Aspartate 1-decarboxylase, the bacterial enzyme that makes beta-alanine, offers an antibody a mixed surface. A loop rich in greasy and aromatic side chains runs through the middle of the site, with acidic and basic residues and stiff prolines and glycines around it. A binder has to cover the nonpolar part without stranding the charges nearby. The starting point is an antibody Fv, a heavy and a light variable domain, and each step below tries one or two substitutions on the best design so far.

Target, aspartate 1-decarboxylase: MLISVLKSKISYATITQKELFYIGSITIDEAIMERAQLTINEQVQIVNLNNGERLETYVIPGKRNSNIIALNGPAARKGEIGDQLFILSYALIDPTQEKLDPVLVDLKLND
Starting antibody, heavy (VH) and light (VL): VH: EVQLVQSGAEVKKPGESLNISCKASGYTFTFLYIAWVRQLPGKGLEWMGIILVDDSATRYSPSFQGQVTISADKSISTAYLQWRSLKASDSAVYYCARNIDMDYWFGLWGRGTLVTVSS VL: QSVLTQPPSVSGAPGQRVTISCAGSSSNDGGYVLVYWYQQLPGTAPKLLIYGNNLRPSGVPDRFSGSKSGTSASLAITGLQAEDEADYYCQSFLFGDNSAWVFGTGTKVTVL

Predicted structure:
Amino acid sequence: MLISVLKSKISYATITQKELFYIGSITIDEAIMERAQLTINEQVQIVNLNNGERLETYVIPGKRNSNIIALNGPAARKGEIGDQLFILSYALIDPTQEKLDPVLVDLKLND
Amino acid sequence: EVQLVQSGAEVKKPGESLNISCKASGYTFTFLYIAWVRQLPGKGLEWMGIILVDDSATRYSPSFQGQVTISADKSISTAYLQWRSLKASDSAVYYCARNIDMDYWFGLWGRGTLVTVSS
Amino acid sequence: QSVLTQPPSVSGAPGQRVTISCAGSSSNDGGYVLVYWYQQLPGTAPKLLIYGNNLRPSGVPDRFSGSKSGTSASLAITGLQAEDEADYYCQSFLFGDNSAWVFGTGTKVTVL
């Protein structure tokens, strides 16, 4: 039996940019992606702490060490610059054969 | 089935106004984005700007800001590229392109509108 | 402003492999993450050839392939055919204060 478990979580990601005219995605600073062990095109769930919006989209890397977090395409309608997000990635595991310790990145803790 | 139909070729004089159109037809699941691209004779492609037809939100390339107006009529799925006063340097082919889905905004292209501006 | 630079021309005989480079000019070019490629046959509109660095739309032969490393991307054409004689453009989105789509400078492919 496969179960869905938390693979990684980025907490308190601040929206820095909205790009209505880019492809439907979330752009995340490449260094932050590496800390969270997220890969390009990985599906994530986004929870906006400021307005309660939830959406699923795909991750693309942004300029390394810029702290960019951008909502792109129609997702740009789901937040405002300065809003804080949780960004969640899930994996399917067989709990009888593997254990997955989630990768946790808390951006309020400055790395 | 899914098409972009651009208005026909234009022959104009400097100082005249111009409005060219790009009509989307066929089915889509997504919001309709239409982008405009200029190609000067013998030159490459230049992105001019883009409009979300659904609510007329626009973004211009810095090089074209204030030089043209991009607008749309949602009721007929049509975007427009407008000049108030043409210059000879505006002589080019103008393409429109649209999204097919959420993956990219340049998935389907119109055939182009040739604009010739001469004295 | 940032520019996507391509060689002005490349050439090959039928059946050969040619490659077209697409390089960002900015040292801080996080904005050229996803690269798109277009083919423009003489006298026609551009056609999407590659999206998302390396994905082919339906109907594009697998002899066209894309790749990307850092700020540099490449389009490869294997088994070159006479019908591949065209102009090829890369494209990407530049992030920053003036976020914009940017086309590459263009490459003419000549089949010998």

Antibody residues are numbered sequentially along each chain as shown, not by an antibody numbering scheme. Structures and outcomes alike come from computation; nothing here has been measured.

In the starting model, the heavy chain covers the target's L20, F21 and Y22 with Y33, I50, L52 and W105. Heavy R59 forms a salt bridge with target E19, and heavy D55 forms one with target R77. The light chain adds F93, F95 and W101 around target E19, F21 and Y22, while its V33 and L34 rest on target P61 and I60.

The first step pairs heavy D55Q/light V33K. Heavy D55, in CDR-H2, holds the salt bridge with target R77; light V33, in CDR-L1, lies against target P61. The pair is a poorer predicted binder than the starting design, so neither substitution is kept. The model does not place the new side chains confidently. One likely factor is that lysine brings a charge to a spot where valine met a nonpolar proline, though the pair cannot be separated.

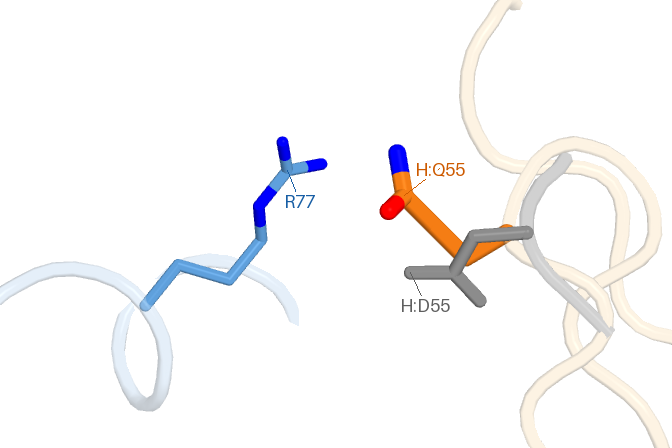
Close-up of heavy D55Q, with the old side chain in gray, the new one in orange and target residue R77 in blue. Each close-up shows one of several predicted models, with close polar atoms joined by dashes; a bond that most other predictions lack is treated as absent in the text.

The next step combines heavy Y104E/light F95L. Heavy Y104, in CDR-H3, makes only slight contact with target I23, whereas light F95, in CDR-L3, is buried against target E19 and Y22. The calculation strongly disfavors this pair, and the best design so far remains the starting one. Again the new contacts cannot be read with confidence. Glutamate's charge beside a nonpolar isoleucine is a plausible contributor.

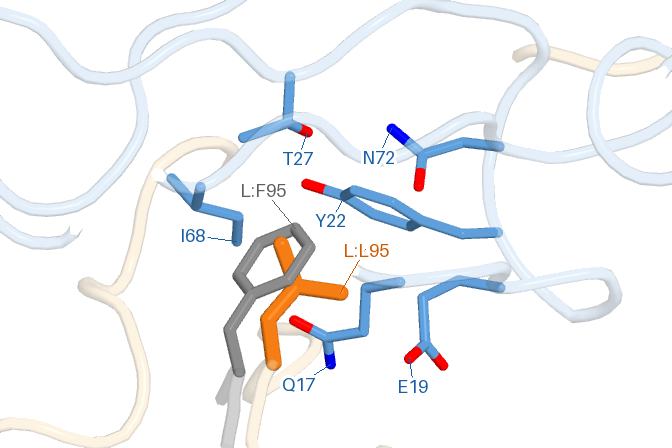
Close-up of light F95L with target residues Q17, E19, Y22, T27, I68 and N72.

Now consider heavy A57D/light L55K. Heavy A57, in CDR-H2, lightly touches target L20, F21 and R77, and light L55, in CDR-L2, has no lasting contact with the target. The double substitution is predicted to bind worse, and it is dropped. Yet heavy D57 gains a salt bridge with target R77 and contact with L20, while light K55 only brushes target N41. These contacts do not explain the result; a new salt bridge is evidently no guarantee of a better prediction.

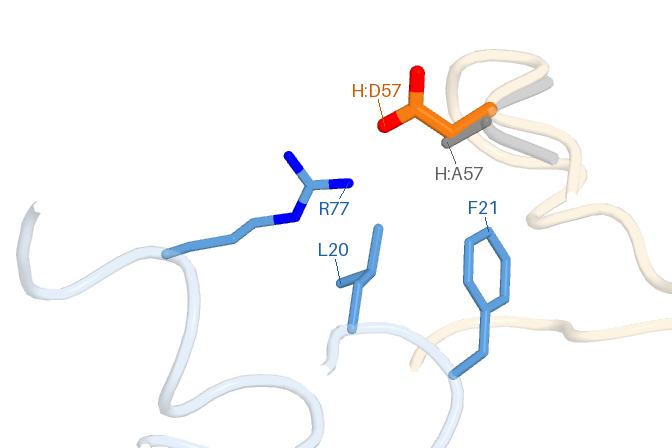
Close-up of heavy A57D with target residues L20, F21 and R77.

Light F95L returns with a different partner in light F95L/light S99M. F95 still covers target E19 and Y22, and S99, also in CDR-L3, hydrogen-bonds to E19. The modelled interface neither improves nor deteriorates noticeably, so the best design so far is unchanged. L95 loses its lasting contacts and M99 makes only slight ones with target Q17 and E19. Meanwhile heavy Y33 reaches target P74 and light L34 reaches I23, and this added nonpolar contact may offset the losses.

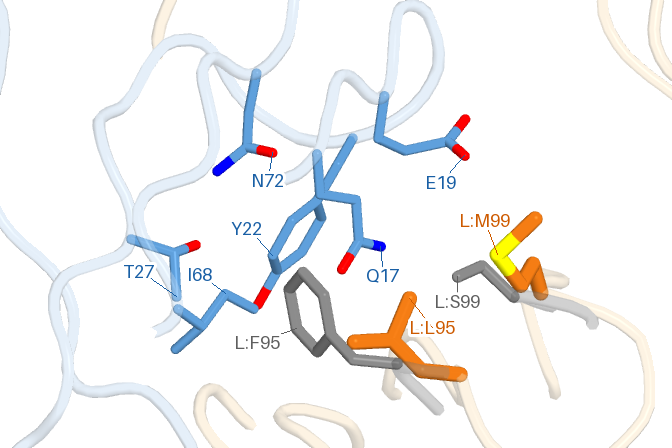
Close-up of light F95L and light S99M with target residues Q17, E19, Y22, T27, I68 and N72.

In the heavy chain, the next step is I50Q/Y104H. I50, in CDR-H2, rests on target F21, and Y104 grazes target I23. The calculation rates the pair about level with the best design so far, which stays in place. Q50 still covers F21, H104 loses its slight contact, and heavy F31 additionally reaches target R77. Glutamine is uncharged and large enough to keep covering the phenylalanine, which may be why little changes.

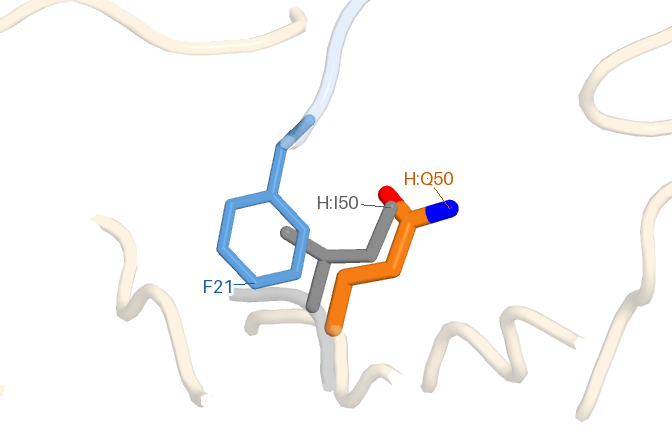
Close-up of heavy I50Q with target residue F21.

Two light-chain aromatics change together in Y36F/W101F. Y36, in CDR-L1, makes slight contact with target I23. W101, in CDR-L3, uses its side chain to hydrogen-bond to the backbone of target F21 and also lies against Y22. The pair is predicted to bind about equally well, and it is not carried forward. F36 has no lasting contact; F101 gives up the hydrogen bond but now stacks its bulk on F21, while heavy F31 gains contact with R77. Keeping an aromatic ring at 101 probably preserves much of the nonpolar cover.

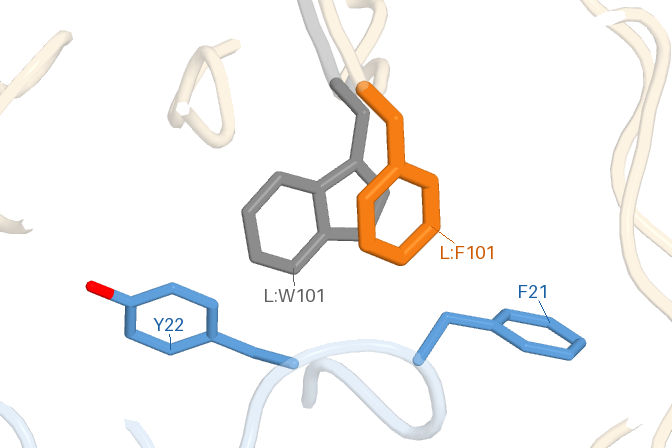
Close-up of light W101F with target residues F21 and Y22.

A single substitution follows: light G31F, in CDR-L1. G31 has no side chain beyond a hydrogen and makes no lasting contact with the target. With phenylalanine there, the design is a better predicted binder, and G31F becomes part of the best design so far. F31 lies over target G62 and K63. Because nothing else is altered, the gain belongs to this substitution, and the likely reason is the new nonpolar surface it buries.

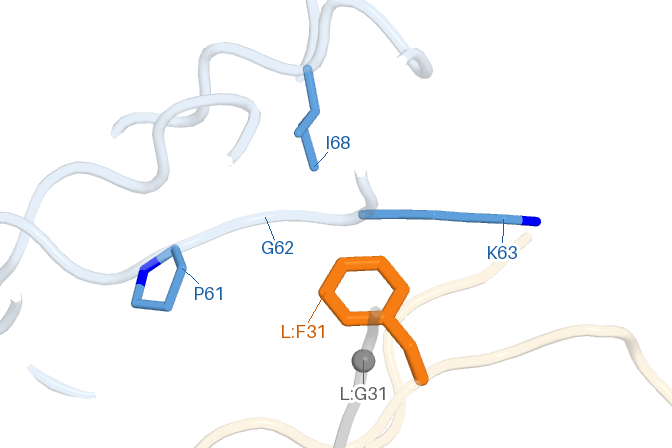
Close-up of light G31F with target residues P61, G62, K63 and I68.

On that new background comes heavy Y33E/light D29L. Heavy Y33, in CDR-H1, hydrogen-bonds through its side chain to the backbone of target L20 and covers F21; light D29, in CDR-L1, sits lightly beside target K63. The pair is predicted to destabilize the complex, and the design with light F31 stands. Neither new residue keeps a lasting contact, and the whole pose shifts. Light Y32 picks up target E30 and P61, but heavy M102 loses its backbone hydrogen bond with G24 and heavy W105 loses its hold on F21. A charged glutamate suits the greasy L20 and F21 surface poorly, which may be part of the cause.

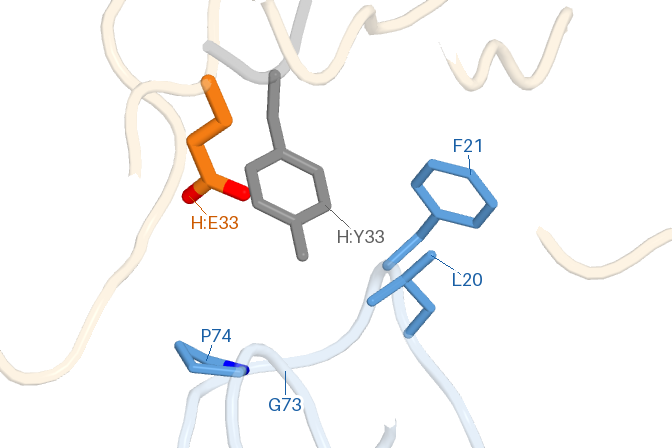
Close-up of heavy Y33E with target residues L20, F21, G73 and P74.

Heavy D55S/light F95L revisits two familiar positions. Heavy D55 pairs with target R77, and light F95 covers target E19 and Y22. This time the modelled interface deteriorates badly, and both substitutions are left behind. S55 only grazes R77. L95 spreads over target Q17, E19, T27 and I68, while light V33 moves from P61 to Y22 and heavy W105 loses its hydrogen bonds to the backbone of F21 and Y22. With so much changing at once, the contacts do not settle which loss matters most.

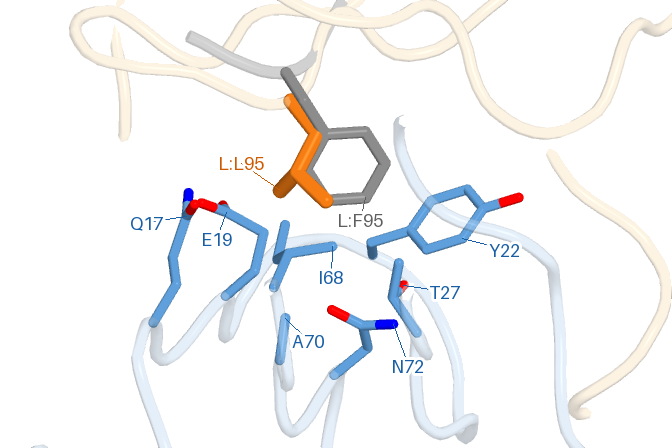
Close-up of light F95L with target residues Q17, E19, Y22, T27, I68, A70 and N72.

The heavy chain then takes T58K/W105L. T58, in CDR-H2, touches target F21 only slightly. W105, in CDR-H3, hydrogen-bonds to the backbone of F21 and Y22 and lies against F21, Y22, I23 and P74. The calculation favors the pair, and both substitutions join light G31F in the best design so far. K58 still only grazes F21, and L105 keeps just Y22. However, heavy M102 now covers I23 and G24, and light F95 reaches I60. The smaller leucine may let neighbors settle closer, but the separate contribution of each substitution is unknown.

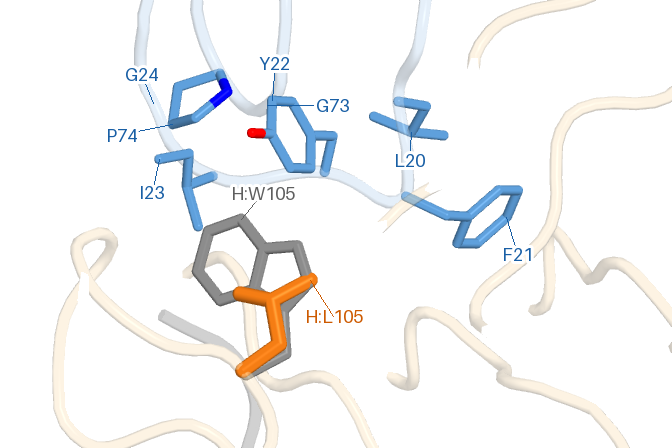
Close-up of heavy W105L with target residues L20, F21, Y22, I23, G24, G73 and P74.

Target E19 is the focus of heavy R59H/light S99F. Heavy R59, in CDR-H2, forms a salt bridge with E19 and lies along F21; light S99 hydrogen-bonds to E19. The double substitution is a poorer predicted binder and is not kept. H59 and F99 both rest on target F21, but neither replaces the lost polar contacts, and light F95 loses I60. An acidic residue left without its salt bridge is a reasonable explanation.

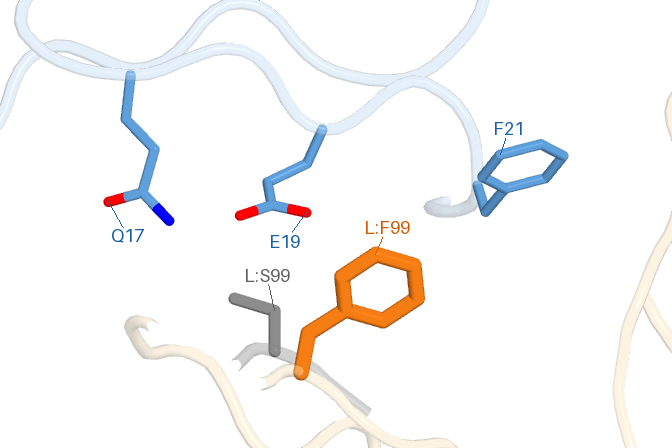
Close-up of light S99F with target residues Q17, E19 and F21.

Heavy K58N/light F31Y alters two positions already changed from the start. Heavy K58 grazes target F21, and light F31 covers target G62, K63 and I68. The prediction barely moves, so K58 and F31 remain. N58 touches F21 as slightly as lysine did, and Y31 keeps G62 and K63 while losing I68. Tyrosine retains the aromatic ring, which probably preserves most of the cover.

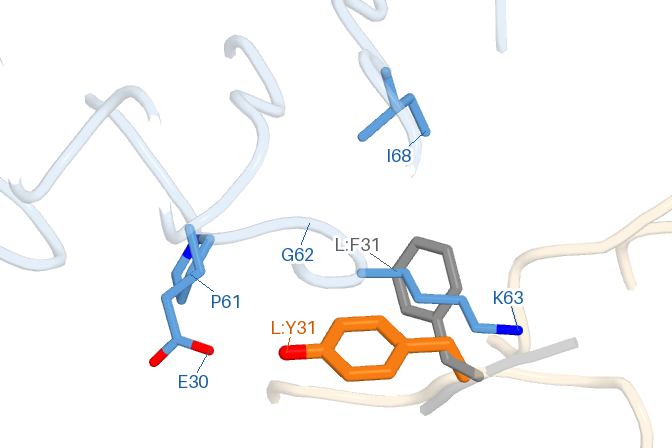
Close-up of light F31Y with target residues E30, P61, G62, K63 and I68.

Next, heavy R59M/light S99D returns to the pair of residues around target E19: R59 with its salt bridge, S99 with its hydrogen bond. The combination is disfavored by the calculation, leaving the best design so far intact. M59 still covers F21 but cannot form a salt bridge. D99 hydrogen-bonds to target Q17, yet places a negative charge close to E19, and light F95 loses E19 and I60. Repulsion between like charges, together with the missing arginine, offers a likely reason.

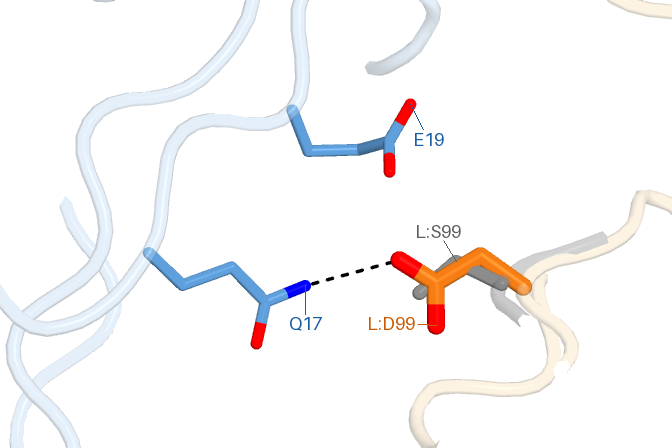
Close-up of light S99D with target residues Q17 and E19.

In the light chain, Y36L/F95Y comes next. Y36 lightly touches target Y22 and I23; F95 lies against target E19, Y22 and I60. The pair is predicted to bind about as well as before, and it is set aside. L36 has no lasting contact. Y95 hydrogen-bonds to target T27 and N72 and also touches Q17, E19, Y22 and I68, but I60 is lost and light V33 moves from P61 to Y22. The new polar contacts may simply balance those losses.

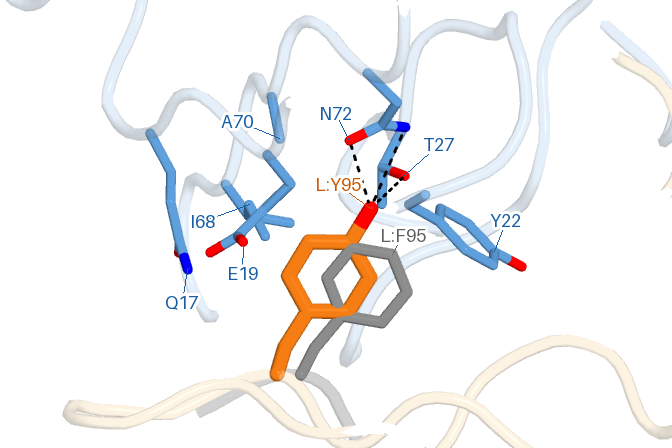
Close-up of light F95Y with target residues Q17, E19, Y22, T27, I68, A70 and N72.

Heavy Y104Q stands alone, replacing a CDR-H3 tyrosine that only grazes target I23. The complex is predicted to be neither stabilized nor destabilized to any clear degree, so Y104 stays. Q104 has no lasting contact, heavy M102 lets go of I23, and heavy D103 moves against target Y58. A side chain that contributes so little contact can probably be exchanged for another uncharged one at small cost.

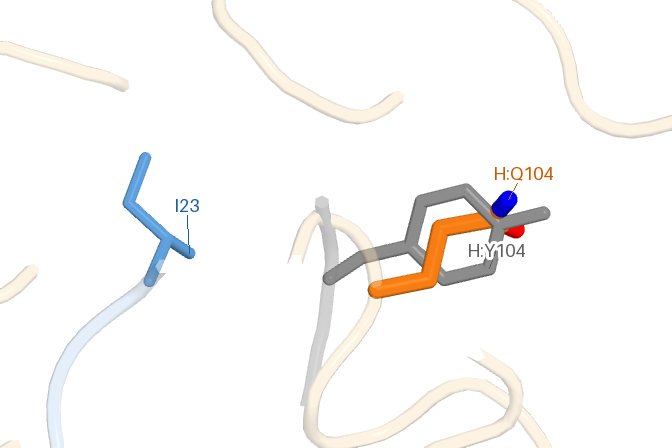
Close-up of heavy Y104Q with target residue I23.

Finally, heavy D55N tests the salt bridge with target R77 on its own. The result is a predicted binder of about the same quality, and D55 is retained. N55 only grazes R77. Asparagine is similar in size but uncharged, so the salt bridge itself seems to add little to the prediction here.

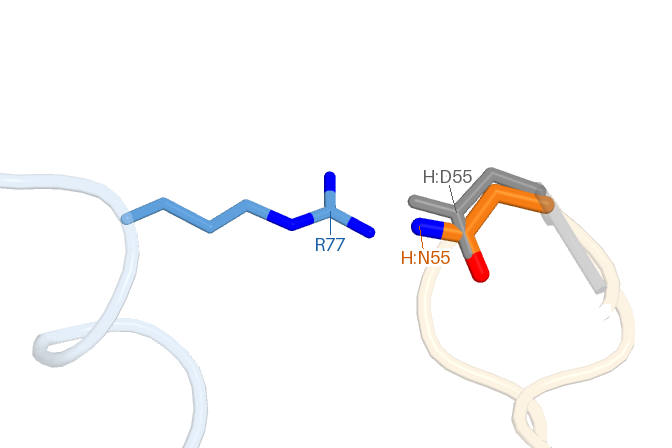
Close-up of heavy D55N with target residue R77.

The overall best is therefore the design carrying light G31F and heavy T58K/W105L. It is predicted to bind far better than the starting antibody, though its modelled interface is only moderately confident.

Final antibody, heavy (VH) and light (VL): VH: EVQLVQSGAEVKKPGESLNISCKASGYTFTFLYIAWVRQLPGKGLEWMGIILVDDSAKRYSPSFQGQVTISADKSISTAYLQWRSLKASDSAVYYCARNIDMDYLFGLWGRGTLVTVSS VL: QSVLTQPPSVSGAPGQRVTISCAGSSSNDGFYVLVYWYQQLPGTAPKLLIYGNNLRPSGVPDRFSGSKSGTSASLAITGLQAEDEADYYCQSFLFGDNSAWVFGTGTKVTVL

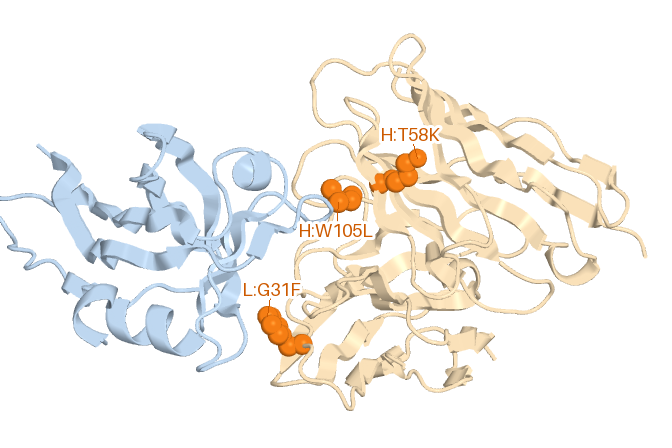
The whole final complex, with the target in pale blue, the binder in pale orange and the side chains that differ from the start as orange spheres.

What the predictions favor for this target is broad nonpolar cover with a few well-matched charges. The clearest single lesson is at light 31, where an aromatic side chain lies over target G62 and K63; phenylalanine improves the prediction, and tyrosine appears to serve about as well. Around target L20, F21 and Y22, the model relies on heavy Y33, I50 and L52 and on light F93, F95 and W101. Glutamine at heavy 50 and phenylalanine at light 101 seem tolerable, each tested with a partner. At light 95 an aromatic ring is the safer choice: tyrosine holds level, whereas leucine ranges from neutral to much worse depending on what accompanies it.

At heavy 105, leucine is compatible with the best prediction, although its benefit is not separated from that of heavy K58. Next to target E19, a positively charged arginine at heavy 59 looks worth keeping, since both pairs that remove it fare worse. Light 99 suits a small polar serine, while an acid there risks repulsion. By contrast, the salt bridge from heavy D55 to target R77 appears dispensable when asparagine replaces it.

The main things to avoid are charges set against the nonpolar surface, as the poor results with glutamate at heavy 33 or 104 and lysine at light 33 suggest, though each was tried only alongside another substitution. Nor should one added contact be trusted by itself: heavy A57D gains a salt bridge in a pair that is still predicted to bind worse.